# Shaping a minibinder against a Kocuria NUDIX protein

The target is a NUDIX domain-containing protein from Kocuria, and the sequence shown may be one domain of it. Its binding site combines a patch of β-strands, flanking loops and a helical stretch bearing acidic side chains.

Target sequence: MATRAGAYAVVVEDGKILLSRWVPRNPAMQPSWTLPGGGMEAREQPEDTAVREVFEETGYTVELQELLGVSSFYIDAERRVTPGDGLLHALRVVYRARVTGGSLTPEVDGSSDDARWIPIADLHQYPHLDLVEVGLTMAGLEVNA

Starting 68-residue minibinder: MRVEFKNEEHFQKFLDLLEKVLSAKNQEEREKYIKEVIKELRENAGTEDYSDKELKSFADAKMMYLFG

Predicted starting complex, target first:
Amino acid sequence: MATRAGAYAVVVEDGKILLSRWVPRNPAMQPSWTLPGGGMEAREQPEDTAVREVFEETGYTVELQELLGVSSFYIDAERRVTPGDGLLHALRVVYRARVTGGSLTPEVDGSSDDARWIPIADLHQYPHLDLVEVGLTMAGLEVNA
Amino acid sequence: MRVEFKNEEHFQKFLDLLEKVLSAKNQEEREKYIKEVIKELRENAGTEDYSDKELKSFADAKMMYLFG
Repeated sequence: MATRAGAYAVVVEDGKILLSRWVPRNPAMQPSWTLPGGGMEAREQPEDTAVREVFEETGYTVELQELLGVSSFYIDAERRVTPGDGLLHALRVVYRARVTGGSLTPEVDGSSDDARWIPIADLHQYPHLDLVEVGLTMAGLEVNA
Repeated sequence: MRVEFKNEEHFQKFLDLLEKVLSAKNQEEREKYIKEVIKELRENAGTEDYSDKELKSFADAKMMYLFG
């Protein structure tokens, strides 16, 4: 079994949430908006990961204000997609954060290609991963169903 | 959450649906395939007791693993 841990940030200002746009490897597939964040690198703490990834993807330096929550999944490796993979435990650590520096500068040559302040009320207009809604729920900022 | 597909055919169907979600041309088509992913998980992957939100979150994580 392998565990993949990622760390992510919920940054909200004036009713807008800071998101980055994830780009699938296959260019025929459509990008999806998500919380800025990503996988932990060797010897990182989750806090380091969240701050680093927000900077890489959005250009902002942030201060983490609190741990909002942790979500995790087990992905069944018995129905293999990649040879040699075992059971995968995907662990996602989510922080509340605020901008302390930098300027909005989307990533170049990475797994994301855009970053924006998106009004929470307009999220239905943007294709997005459920992690955005998970983070908003954790932060007490749910979009009405 | 632990996901265990009934057989290889259902696992392949799940993977095909994930590709359709990411290849959808508009939000309506994307939502259609998301609903089909949730149904496949609920009926054929031992996850009938999980909420739609939990199943969608799993599917999104799997998409990022497979296609990111």

All structures and effects on binding described here are computed predictions, not laboratory measurements. Each variant is compared with the parent sequence, the best design up to that point. Target residues are always labelled as such; all others belong to the binder.

## The N-terminal loop and position 53

The first variant is R2L+K6D. Both are loop positions: R2 grazes target Y74, and K6 has no stable target contact. Predicted affinity is essentially unchanged, so the parent sequence stays. L2 settles against target Y74 without evident benefit, while D6 finds no partner.

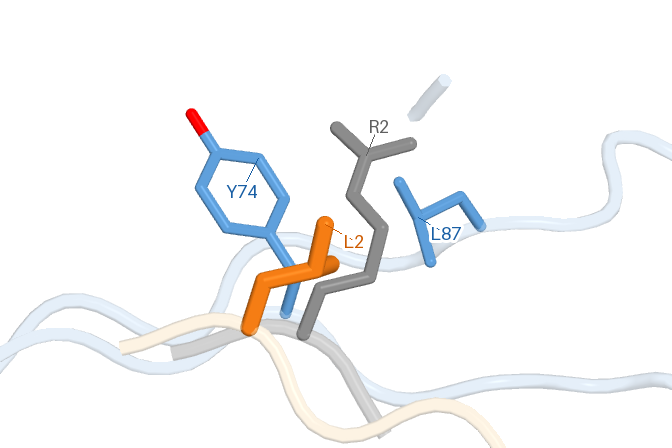
R2L beside target Y74 and L87, with the old side chain gray, the new one orange and target residues blue. The close-ups each come from a single predicted structure, whose polar contacts are dashed; the description keeps to bonds found in a majority of the models.

R2Y puts an aromatic ring at the same glancing contact with target Y74. The predicted effect is neutral, and the mutation is not kept. Y2 makes no lasting contact, although the G68 backbone gains a hydrogen bond to target R25.

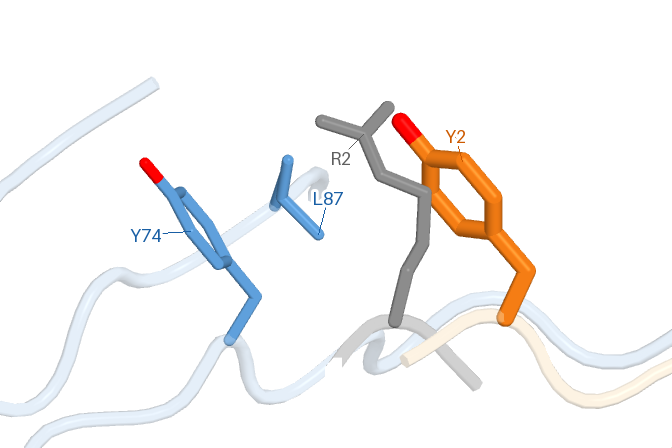
R2Y near target Y74 and L87.

R2Y+K53E combines that tyrosine with a charge reversal in helix 3, where K53 rests on target V134. This variant is a poorer predicted binder and is dropped. It cannot be placed reliably on the target. Since R2Y alone is neutral, K53E is the likely cause, perhaps through repulsion from target D130 and E133.

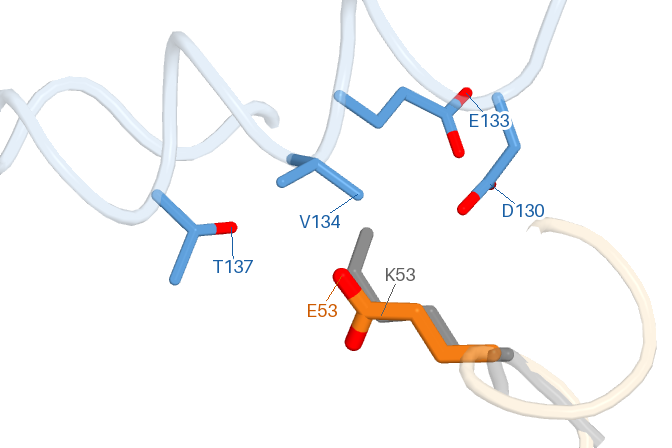
K53E, laid onto the parent's pose, with target D130, E133, V134 and T137.

## Helix 1 and the loop around target M29

S23K lengthens a helix 1 residue that only brushes target M29. Predicted affinity increases, and K23 enters the parent sequence. It lies against target A28 and M29, probably because lysine's long hydrocarbon stem covers surface that serine cannot reach.

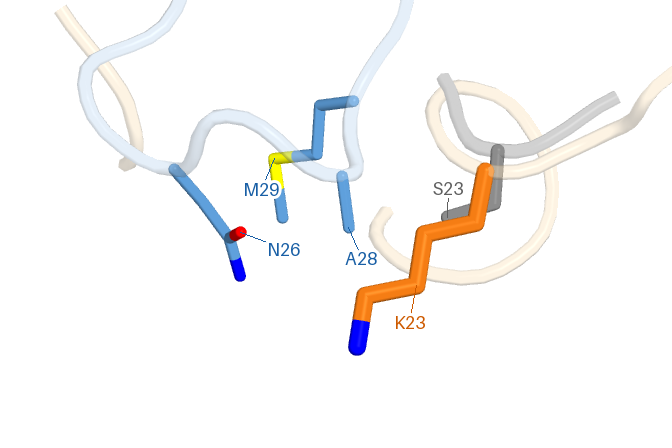
S23K with target N26, A28 and M29.

E19L+K23M makes this face more hydrophobic, replacing E19, which touches target M29, and K23, which touches target A28 and M29. The pair is expected to reduce affinity and is discarded. Its placement is too uncertain to interpret. Charged tips may suit this loop better than wholly nonpolar side chains, but neither mutation is tested alone.

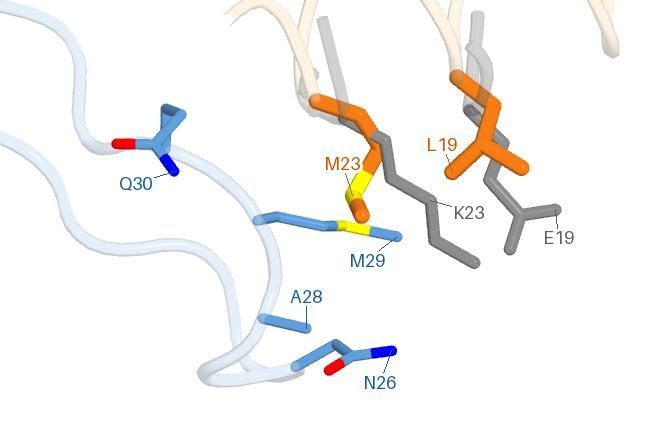
E19L+K23M with target N26, A28, M29 and Q30.

## The strand and loop around target I75

In F11L+K62Y, helix 1 loses a phenylalanine that leans on target R79, and helix 3 loses a lysine hydrogen-bonded to the backbone of target D76. The variant is predicted to bind better, so both mutations carry forward. L11 only skims target R79. Y62 keeps the hydrogen bond and also covers target I75, while M1 gains a backbone-to-backbone bond with target S72. Tyrosine's combination of ring and hydroxyl plausibly helps, though the credit belongs to the pair.

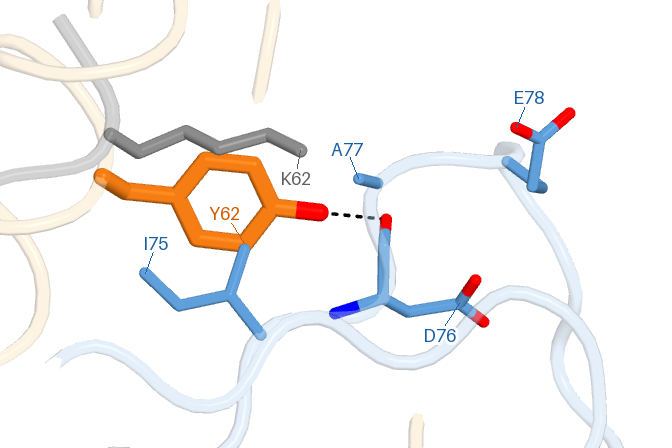
K62Y with target I75, D76, A77 and E78.

N7S+F58Y alters N7, a loop residue without steady contacts, and F58 in helix 3, which sits against target F73. The predicted effect is positive, and both are retained. S7 stays unengaged. Y58 preserves the aromatic contact and adds a hydrogen bond to the backbone of target Y74. That bond is an attractive explanation, but a contribution from S7 cannot be excluded.

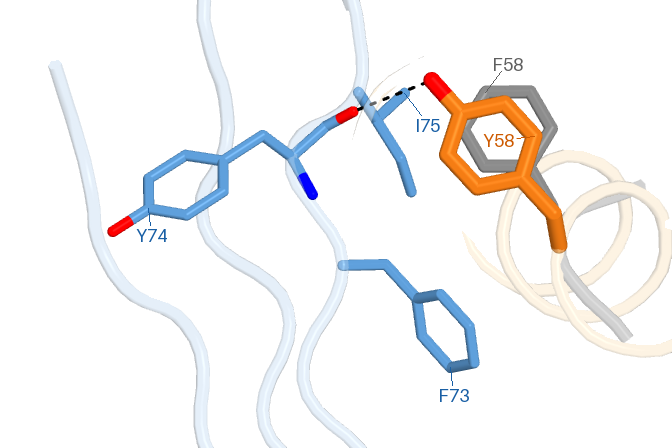
F58Y with target F73, Y74 and I75.

## The region around target D130

R30Q+L66Y changes helices 2 and 3. R30 lies against target P127 and hydrogen-bonds to target S32 and the backbone of target H128; L66 just reaches target A77. Predicted affinity decreases, leaving the parent sequence in place. Y66 meets target A77 more fully, but Q30 loses both hydrogen bonds. Elsewhere, K53 gains a salt bridge to target D130, and D60 loses its bonds to target R92 and L131. Glutamine may be too short to replace arginine, although the two mutations are not separated.

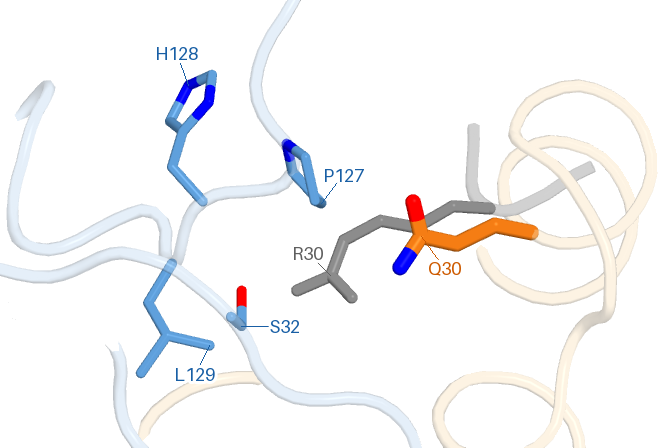
R30Q with target S32, P127, H128 and L129.

K53R+D60S+M64H reworks helix 3. In the parent, K53 grazes target D130 and T137, and M64 contacts target Y8, L129 and L131. D60 forms a salt bridge with target R92, touches target L129 and D130, and hydrogen-bonds to the backbone of target D130 and L131. The result is a better predicted binder and becomes the parent sequence.

R53 now forms a salt bridge with target D130 and both touches target E133 and bonds to its backbone. S60 keeps the hydrogen bond to target D130, H64 nestles against target W22 and L129, and S57 loses contact with target F73. Removing a negative charge beside an acidic patch may outweigh the lost salt bridge, but no single mutation can be credited.

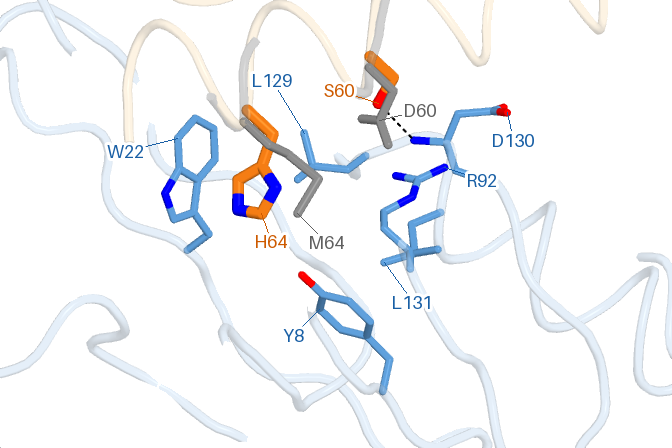
D60S+M64H with target Y8, W22, R92, L129, D130 and L131.

## The chain ends and the periphery

E8K reverses a charge in helix 1, where E8 has no persistent target partner. Predicted affinity holds level, and the parent is unchanged. K8 has no partner either, which fits the neutral result.

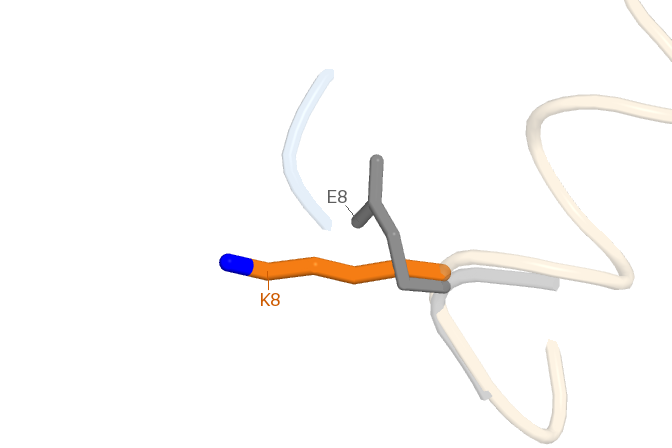
E8K, with no target residue close enough to draw.

M1V+G68Q changes both termini. M1 rests on target F73 and pairs its backbone with those of target S72 and Y74, while G68 lightly contacts target W22 and R25. The variant is predicted to bind far worse and is set aside. V1 retains only a faint contact with target S72, whereas the Q68 backbone bonds to target R25 and Y62 gains contact with target D76. Lost strand-like pairing is a plausible cause, though G68Q may share responsibility.

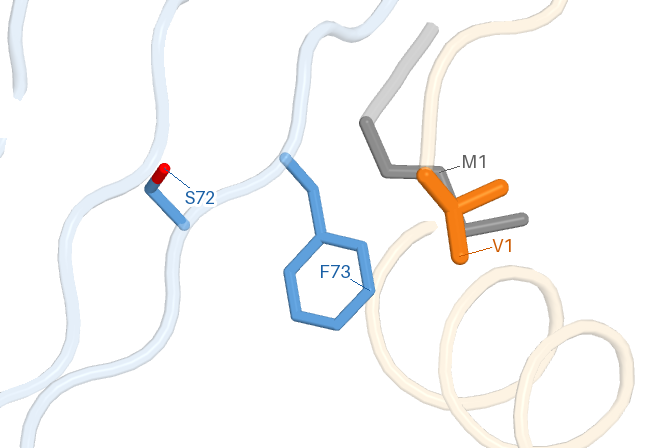
M1V with target S72 and F73.

E8K+V37A joins the charge reversal to a smaller side chain in helix 2. Neither original residue steadily contacts the target. Together the mutations are expected to enhance affinity, and both are adopted. Neither new residue engages the target; Y62 gains contact with target D76, and R53 loses its packing and backbone bond with target E133. Because E8K alone is neutral, V37A appears to matter, alone or in combination, but the contacts do not explain why.

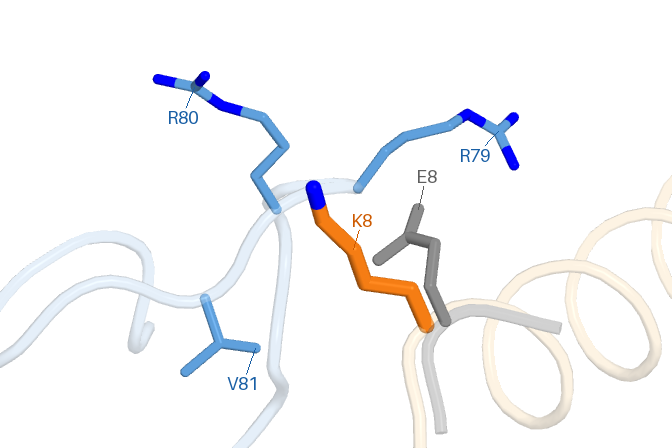
E8K with target R79, R80 and V81.

## The helices and the loop around target H128

K25N+R30Q+L41M replaces K25 in a loop and L41 in helix 2, both without stable target contacts, along with R30, which links target S32, P127 and H128. The predicted effect is strongly negative, and none is kept. N25 and M41 remain unengaged, while Q30 bonds to the backbone of target A28 instead. R2, Y62 and G68 each lose a contact too, suggesting that the binder shifts.

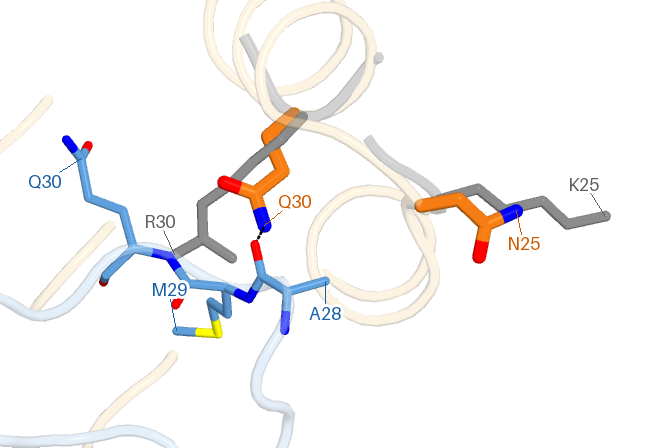
R30Q and K25N, with the parent laid onto the new pose, near target A28, M29 and Q30.

R2Y+R30Q exchanges two arginines: R2, now lying against target Y74 and L87, and R30, with its bonds to target S32 and H128. Predicted affinity decreases sharply, so the parent stands. Y2 preserves its predecessor's contacts, but Q30 merely brushes target P127, and a new bond from Q27 to the backbone of target H124 does not compensate. R2Y is neutral in the starting design and every variant containing R30Q fares worse, which points to the loss of R30's reach and hydrogen bonds.

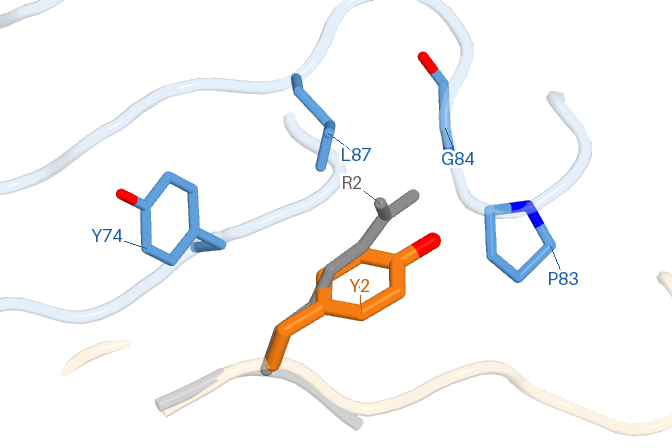
R2Y with target Y74, P83, G84 and L87.

S60R+L66W enlarges two helix 3 residues. S60 bonds to the backbone of target D130, and L66 skims target R25 and A77. This is a much poorer predicted binder and is not carried forward. R60 reaches target H128, D130 and E133, W66 covers target A77 and R79, and Y65 meets target F73. However, M1 loses its contacts with target S72 and F73, and R30 loses its bond to target H128. The added bulk may win local contacts by displacing established ones.

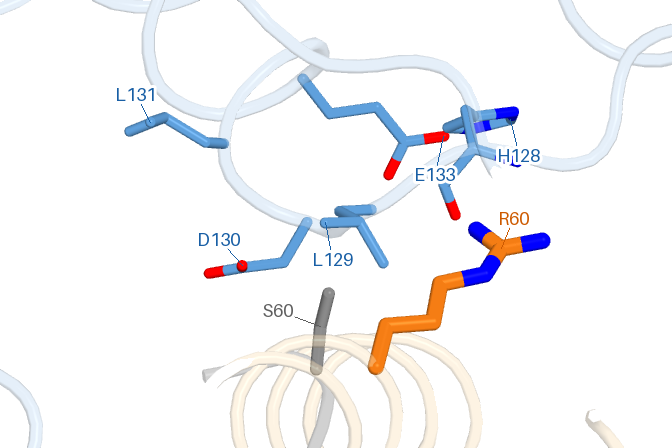
S60R with target H128, L129, D130, L131 and E133.

V21A trims a helix 1 residue that has no lasting target contact. It is expected to reduce affinity greatly, and valine stays. A21 is also unengaged, yet L22 loses target W22, and R30 loses target P127 and H128. V21 probably supports the internal packing that positions those side chains.

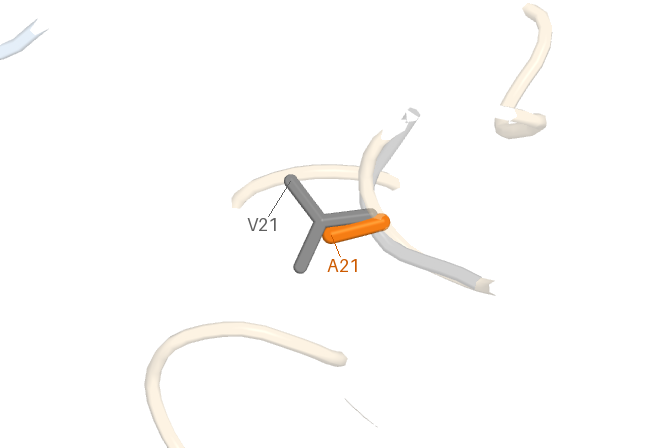
V21A, with no target residue near enough to show.

## The interface as a whole

The best design is the one produced by E8K+V37A. It carries N7S+E8K+F11L+S23K+V37A+K53R+F58Y+D60S+K62Y+M64H, has a confidently modelled interface, and is predicted to bind far better than the start.

Final sequence: MRVEFKSKEHLQKFLDLLEKVLKAKNQEEREKYIKEAIKELRENAGTEDYSDRELKSYASAYMHYLFG

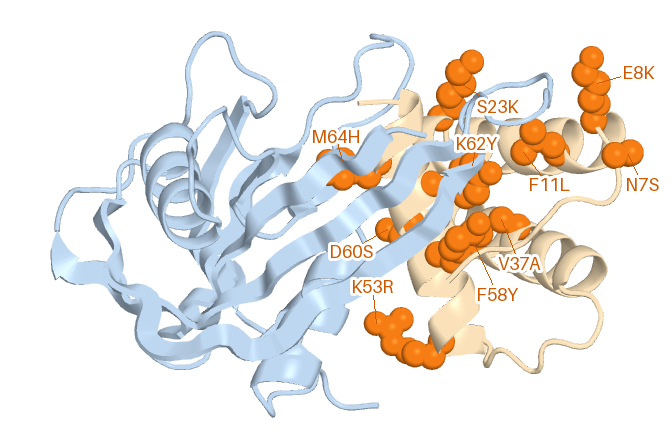
The final complex, with the target pale blue, the binder pale orange and side chains that differ from the start as orange spheres.

Along the target's strands, the predictions favor M1 with its backbone pairing intact, and tyrosines at 58 and 62 that cover target F73 and I75 while bonding to nearby backbone. Y65 fills out this surface against target R4, I75, L88, A90 and R92. Around target M29, they favor long, charged E19 and K23 beside nonpolar L22 and F67, with H64 against target W22 and L129. Near target D130 and E133, they favor basic residues at 53 and 56 and small hydroxyl-bearing ones at 57 and 60, with arginine at 30 spanning target S32 and H128.

Many of these preferences rest on combined mutations or on contacts alone. With that caution, the predictions argue against an acid at 53, glutamine at 30, added bulk at 60 and 66 together, a nonpolar pair at 19 and 23, and M1V+G68Q at the termini. They also favor keeping valine at 21, which appears to hold the contacting residues in place.